How does a small protein grip a surface where oily side chains sit beside carboxylates and exposed loop backbone? It has to cover the greasy parts while offering partners to the polar groups it takes away from water. That is our problem on this extradiol dioxygenase from Mycobacterium sp.

Here is the target: MAYTVENVGALLDRYVRLRDQEIAPAVCIAHGVTTSIYYQDPDANFVETQIDNFSTPADATNYMLGPEYANDSVGPAFDPEAMLAARRAGTSVEELIGRAWSLQAGLPDPMSILVGA

And here is our starting minibinder, 74 residues long: RSSALRLARRYFRRFPESGDDFLDVLAEILRAFGLGFFFSLVRRQLRRIPDSEERRAAALRVLESHERLFERYQ

Structure prediction before any mutation:
């Protein structure tokens, strides 16, 4: 199940609220077409909170047909604490949703979590 | 998994009239291979396309891209 929120601020506000209740994400992934934070409910079902990174479906489709998606259709994991700190420090949304920024965290390939679980 | 994508592609060449059934059929096939949850993310983006013929054409194009991904993770 997936819930789309309005923007990066809303995505991170929910992350902070859940973190303060000691609910940690299972994984956070920069899919390219979305920026997503995954949780598991008490029955271990995945629940996703996401933002749509493209305002039109044509742009999202063009991304999925493009070379960046062809090389890595899943996208890198990101560190939500690092994203929160960077946003508070003034890093733009365009940079925060980008692949290059997410790769700076040096996190393992998230595909093993999504398919290996 | 490549077989699943080829089957879905063959199915929709033979039954071209069901845009919504296309995404649901593909999702069911991929679920049988353990990839249903992952594909649901892609399906949500495709469903944002309002025109059914455009949505089907985009889905077929993306299917080929996903075929390489699924072969990589088989």
């Amino acid at each position: 199940m997936a819930y789309t929120v309005e923007n990066v601020g809303a995505l991170l506000d929910r992350y902070v609220r859940l973190r303060d209740q000691e609910i940690a994400p299972a994984v956070c992934i920069a899919h390219g077409v979305t920026t997503s934070i995954y949780y598991q409910d008490p029955d271990a079902n995945f629940v996703e909170t996401q933002i749509d990174n493209f305002s039109t479906p044509a742009d999202a489709t063009n991304y999925m047909l493009g070379p960046e998606y062809a090389n890595d259709s899943v996208g890198p994991a990101f560190d939500p604490e690092a994203m929160l700190a960077a946003r508070r420090a003034g890093t733009s949304v365009e940079e925060l949703i980008g692949r290059a920024w997410s790769l700076q965290a040096g996190l393992p390939d998230p595909m093993s979590i999504l398919v290996g679980a | 998994r490549s077989s699943a994508l080829r089957l879905a592609r063959r199915y929709f060449r033979r039954f071209p009239e069901s845009g919504d059934d296309f995404l649901d059929v593909l999702a069911e096939i991929l679920r049988a291979f353990g990839l249903g949850f992952f594909f649901s993310l892609v399906r949500r983006q495709l469903r944002r396309i309002p025109d059914s013929e455009e949505r089907r054409a985009a889905a077929l194009r993306v299917l080929e891209s996903h075929e390489r991904l699924f072969e990589r993770y088989q």

Structures and binding changes alike are computed, with nothing measured at the bench. The binder faces the target with helices 3 and 4, and each step mutates the working design, our best so far.

After p.Glu54Gln + p.Ser65Asn, the predicted affinity is higher. On helix 4, Gln54 reaches target Leu65, where glutamate had no steady partner. Ser65 only grazed the surface, whereas Asn65 lies against target Ala70 and Asn71 and hydrogen-bonds to the Ala70 backbone. Either amide could be responsible, and we keep both.

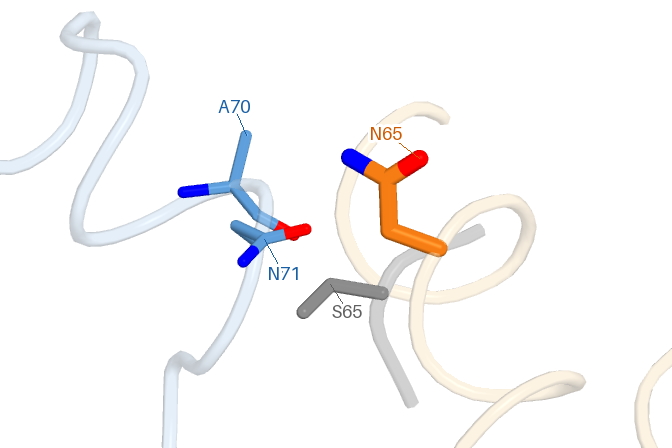
Here is p.Ser65Asn by target Ala70 and Asn71, the old binder laid onto the new pose: old side chain gray, new orange, target blue. The close-ups each come from a single predicted structure, whose polar contacts are dashed; only those that persist from model to model count as bonds in the text.

If p.Phe33Arg + p.Phe38Leu + p.Val62Ala goes ahead, the working design is expected to remain the better binder. Position 33 makes no steady contact either way, while the smaller side chains at 38 and 62 lose target Val74 and Ser73 respectively. Thinner packing may explain the result.

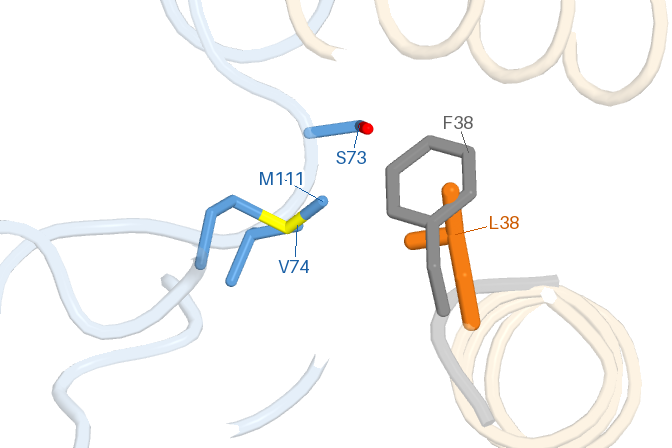
This is p.Phe38Leu beside target Ser73, Val74 and Met111.

What happens to predicted binding with p.Val42Tyr + p.Arg47Ala is that it falls sharply. On helix 3, Val42 skimmed target Tyr69 and Ser73, and Arg47 had no steady partner. No reliable pose emerges, so crowding of the new ring by its present neighbours is only a guess.

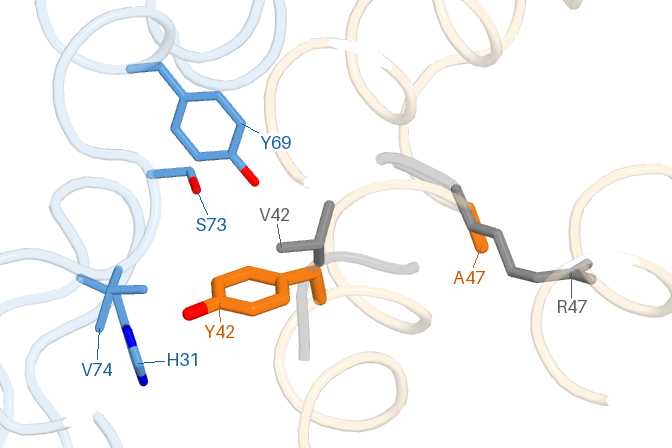
We see p.Val42Tyr + p.Arg47Ala with target His31, Tyr69 and Ser73.

The p.Arg1Gln + p.Phe38Tyr + p.Asn65Asp variant is predicted to bind less avidly than the working design. Arg1 touched target Val115, Phe38 covered target Val74 and Met111, and Asn65 bonded to backbone. The new pose is uncertain, but a hydroxyl may suit that oily patch poorly, and aspartate lacks asparagine's hydrogen-bond donor.

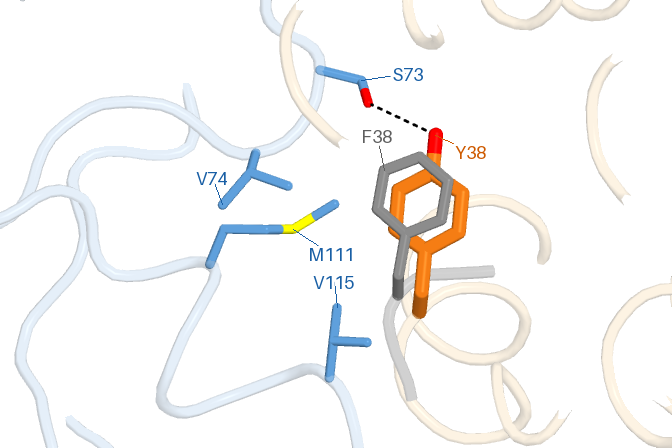
Here is p.Phe38Tyr near target Val74, Met111 and Val115.

After p.Val42Tyr + p.Arg61Ile + p.Val62Ala, the modelled affinity rises, and we adopt all three. Tyr42 now hydrogen-bonds to target Ser73. Ile61 trades arginine's backbone bond for packing across target Leu65, Tyr69 and Ala70. Ala62 withdraws from that same serine, perhaps making room for the tyrosine, although this variant also retains Arg47.

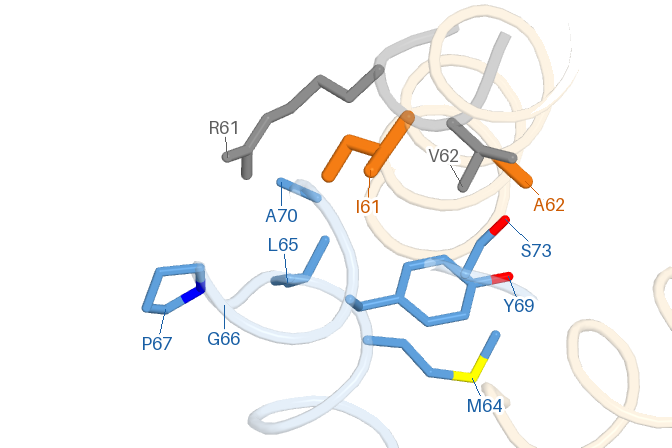
This is p.Arg61Ile + p.Val62Ala against target Leu65, Tyr69 and Ala70.

If we make p.Phe37Gly + p.Leu41Asn + p.Gln45Ile + p.Ile49Gln, the working design is predicted to stay far ahead. The variant cannot be placed reliably. The original residues covered a long stretch of the target, including Phe46, His31, Val33 and Met64, so lost packing is plausible, and glycine may also loosen helix 3.

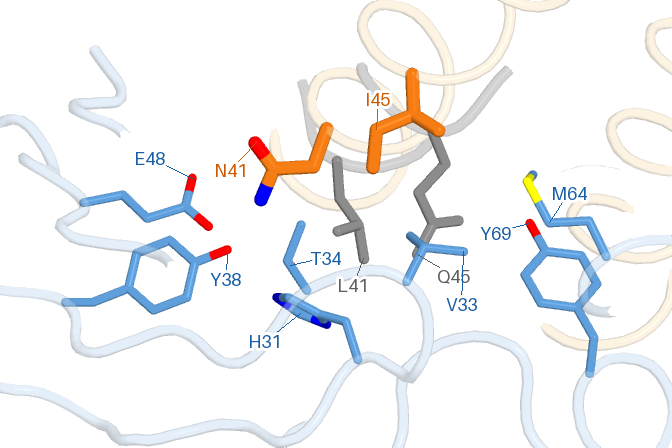
Laid onto the earlier pose, p.Gln45Ile + p.Leu41Asn appears by target His31, Val33 and Met64.

With p.Phe33Arg + p.His66Met + p.Leu69Thr, computed binding goes up, and the set carries forward. The contacts do not explain why. Position 33 remains off the interface, Met66 loses histidine's contact with target Met111, and Thr69 touches that methionine as leucine did.

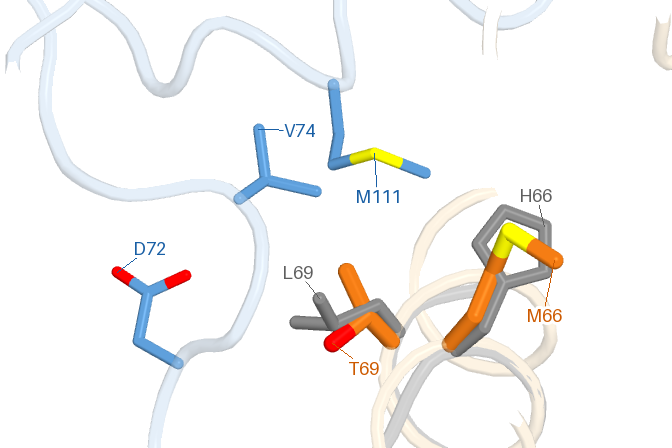
We see p.Leu69Thr + p.His66Met near target Asp72, Val74 and Met111.

The p.Ala58Lys + p.Ala62Lys + p.Asn65Gln variant is expected to bind far less avidly. The alanines sat against target Met64 and Tyr69, and Asn65 by now bonds to the backbone of target Ala70, Asn71 and Ser73. Without a trustworthy pose, we can only infer that longer side chains overfill this close approach.

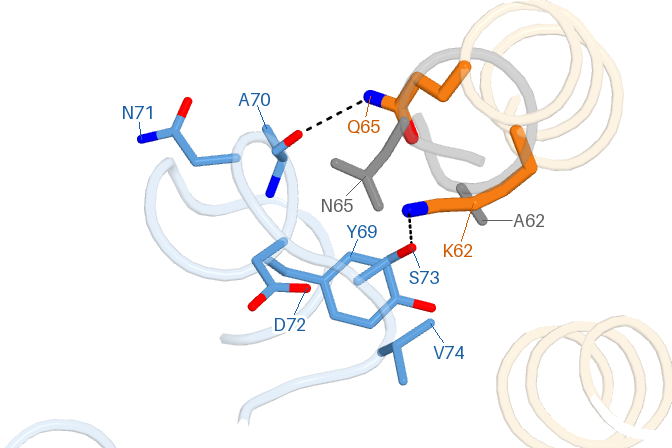
Here is p.Asn65Gln + p.Ala62Lys along target Tyr69 to Val74.

After p.Leu46Ile + p.Ala62Asn + p.Asn65Ser, the predicted affinity is lower. Ile46 scarcely reaches the target. Asn62 gains hydrogen bonds to target Tyr69 and Ser73, but Ser65 drops those to the target's Ala70 and Asn71 backbone, and binder Tyr42 loses its bond too. The new polar contacts apparently fail to repay the old.

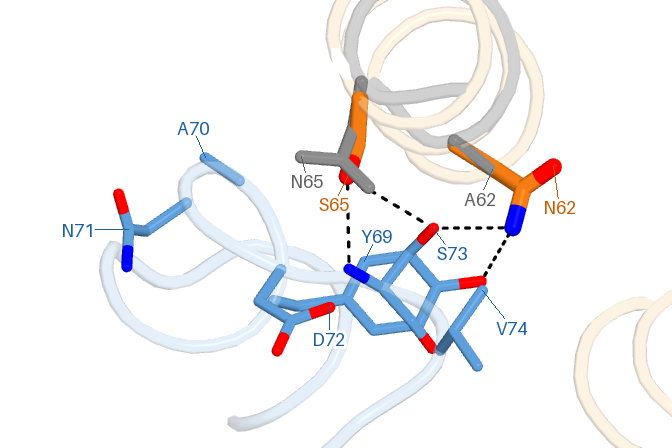
This is p.Asn65Ser + p.Ala62Asn by target Tyr69, Ala70 and Ser73.

If p.Phe38Leu goes ahead alone, it is predicted to outperform the working design, so we keep it. Leucine holds target Val74 and Met111 while releasing Leu114, and binder Arg48 gains contacts with target Asp52 and the Phe54 backbone. A smaller hydrophobe may let helix 3 settle better. Notice that every mutation from our unsuccessful second step is now aboard: context matters.

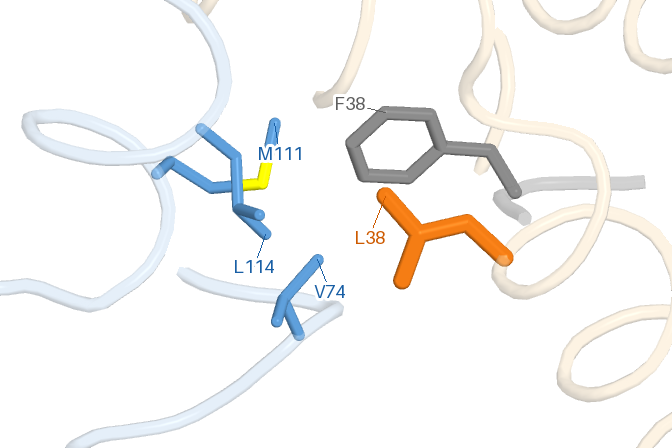
We see p.Phe38Leu with target Val74, Met111 and Leu114.

What p.Phe37Val + p.Asn65Ser + p.Phe70Met does to modelled binding is lower it. Val37 no longer reaches target Tyr38, Ser65 again sheds backbone bonds, and Met70 gives up the ring's contact with target Val115. Any of these losses could contribute.

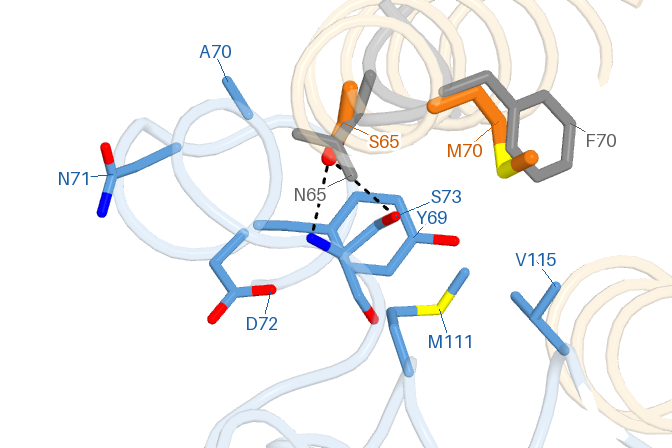
Here is p.Asn65Ser + p.Phe70Met with target Ala70, Ser73, Met111 and Val115.

The p.Gln45His variant is predicted to bind less avidly than the working design. Histidine keeps target Val33, adds packing against target His31 and Met64, and switches its hydrogen bond from target Tyr69 to Thr34. Despite the wider contact, a rigid ring seems to fit less comfortably than a flexible amide.

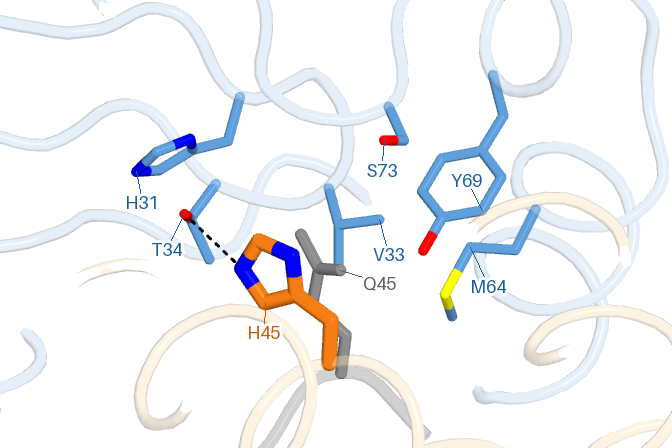
This is p.Gln45His among target His31, Val33, Thr34 and Tyr69.

After p.Leu38Phe + p.Asn65Ser + p.Gln74Asn, the computed affinity drops. Phe38 regains target Leu114, but binder Arg48 loses the contacts that arrived with leucine, consistent with the single mutation. Ser65 bonds only to target Ser73, and the binder's last residue loses a faint touch on target Val115.

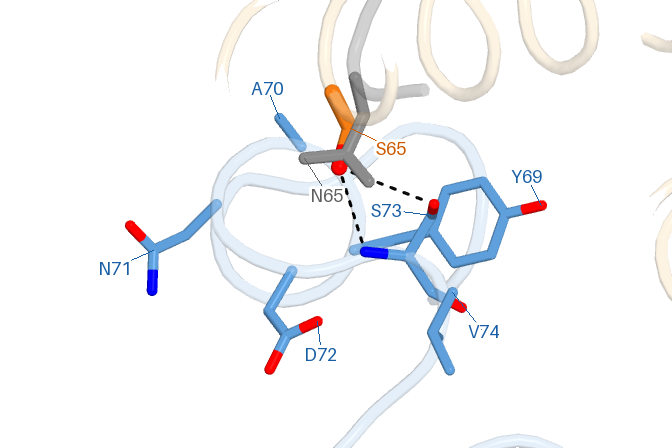
We see p.Asn65Ser beside target Ala70, Asn71 and Ser73.

If we introduce p.Gln45Ile + p.Arg48Phe + p.Ile49Asn, the working design is expected to remain much the better binder. Phe48 finds packing but forfeits the salt bridge to target Asp52. Ile45 cannot hydrogen-bond to target Tyr69, and Asn49 only brushes target Thr61 and Met64. The pose shifts, suggesting that polar and oily groups are now misplaced.

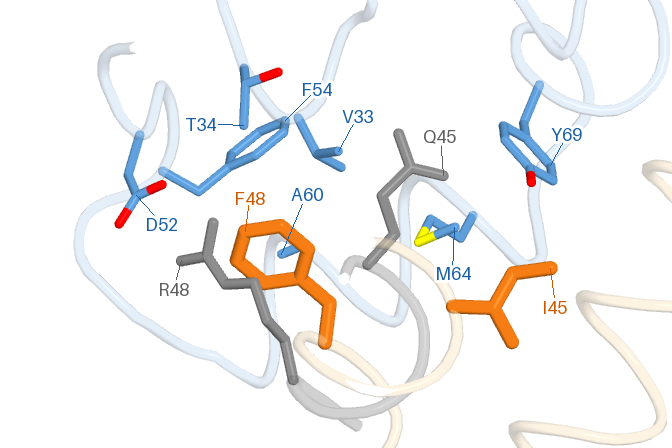
Here is p.Arg48Phe + p.Gln45Ile near target Val33, Asp52 and Met64.

With p.Leu41Lys + p.Arg44Gln + p.Ile49Val + p.Asn65Gly, predicted binding goes down. Lys41 takes over the salt bridge that Arg44 made to target Glu48, and Val49 keeps isoleucine's partners. Gly65 abandons asparagine's whole hydrogen-bond network, a plausible cost, though this step cannot isolate it.

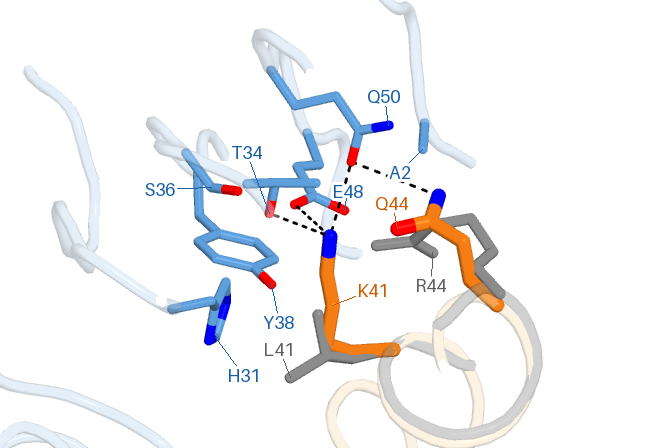
This is p.Leu41Lys + p.Arg44Gln by target His31, Thr34, Glu48 and Gln50.

The p.Ile29Leu + p.Leu41Arg + p.Glu71Arg + p.Tyr73Leu variant is predicted to bind more avidly, and becomes the working design. Arg41 still lies against target His31, but adds hydrogen bonds to it and to the target's Ser73 backbone. Leu73 preserves tyrosine's packing and loses its bond to target Asp109, which now pairs with binder Arg72. Positions 29 and 71 have no steady target contact, though they may help indirectly.

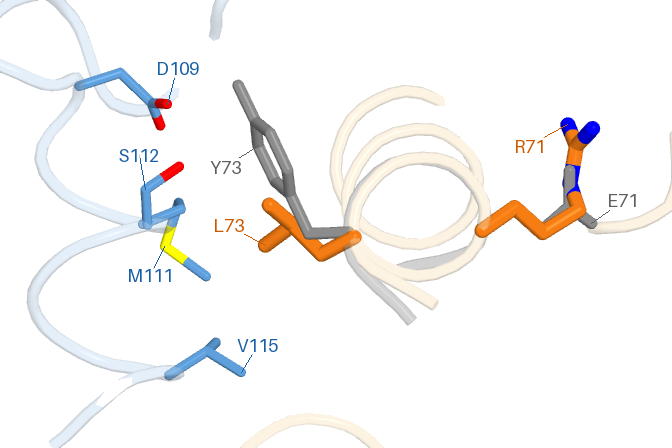
We see p.Tyr73Leu + p.Glu71Arg with target Asp109, Met111, Ser112 and Val115.

After p.Phe37Ala + p.Leu46Met + p.Ala62Glu, the predicted affinity is far lower. Ala37 keeps target Phe46 but loses Tyr38 and Leu114, while binder position 46 stays marginal. Glu62 bonds to target Tyr69 and Ser73 as binder Arg41 and Tyr42 lose that serine. Both an uncovered hydrophobic patch and crowding at 62 may be at work.

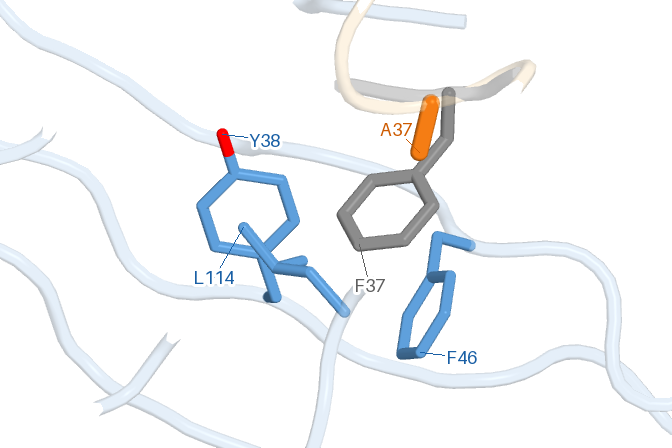
Here is p.Phe37Ala facing target Tyr38, Phe46 and Leu114.

If p.Arg41Trp + p.Leu46Ile + p.Gln54Ile goes ahead, it is expected roughly to match the working design, which we retain. Trp41 gives up arginine's hydrogen bonds but covers target His31 and Val33 and bonds to Thr34. Ile46 remains peripheral, and Ile54 touches target Thr61 and Leu65 as glutamine did. Gains and losses may simply cancel.

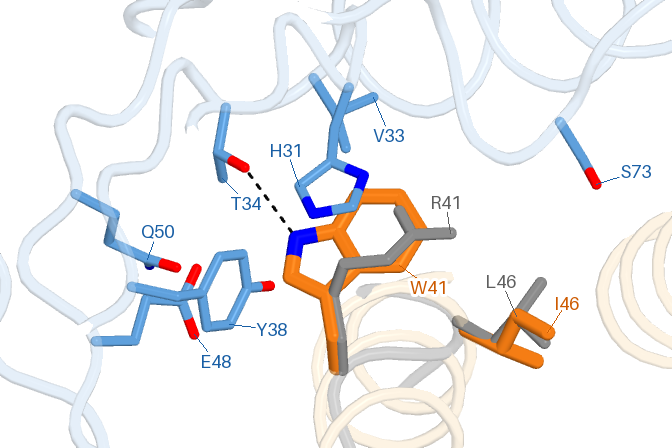
This is p.Arg41Trp + p.Leu46Ile with target His31, Val33 and Thr34.

Our best design overall is therefore the one completed by p.Ile29Leu + p.Leu41Arg + p.Glu71Arg + p.Tyr73Leu. It has a confidently modelled interface and is predicted to bind far better than the start.

Here is its sequence: RSSALRLARRYFRRFPESGDDFLDVLAELLRARGLGFLFSRYRRQLRRIPDSEQRRAAALIALENMERTFRRLQ

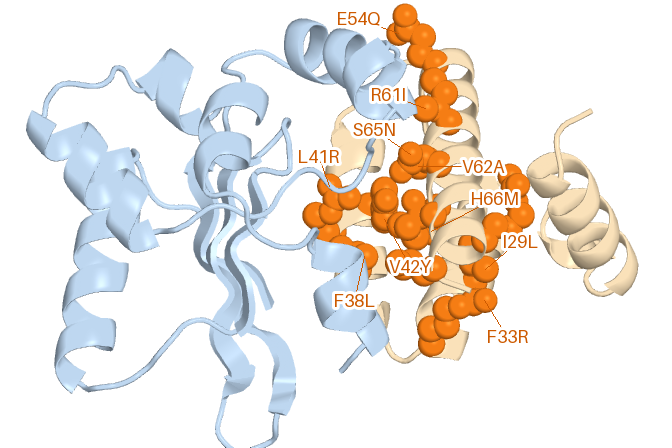
The whole complex shows the target in pale blue, the binder in pale orange, and side chains changed from the start as orange spheres.

So what does this target want? On helix 3, the predictions favor an aromatic ring at 37 against target Tyr38, Phe46 and Leu114, and leucine at 38 by target Met111. Position 41 accepts arginine or tryptophan over target His31, Tyr42 bonds to target Ser73, and 45 prefers glutamine. Arginines at 44 and 48 answer target Glu48 and Asp52, and Ile49, just beyond the helix, covers target Thr61 and Met64.

On helix 4, they favor alanines at 58 and 62, isoleucine at 61 against target Leu65 and Tyr69, and asparagine at 65 to engage the target's backbone from Ala70 to Ser73. Hydrophobes at 70 and 73 cover target Met111 and Val115, with Arg72 beside target Asp109.

The predictions discourage shrinking 37, enlarging 62, replacing Asn65 or removing the charge at 48. Only the preferences at 38 and 45 rest on single mutations; the rest we infer from modelled contacts and from mutations made together.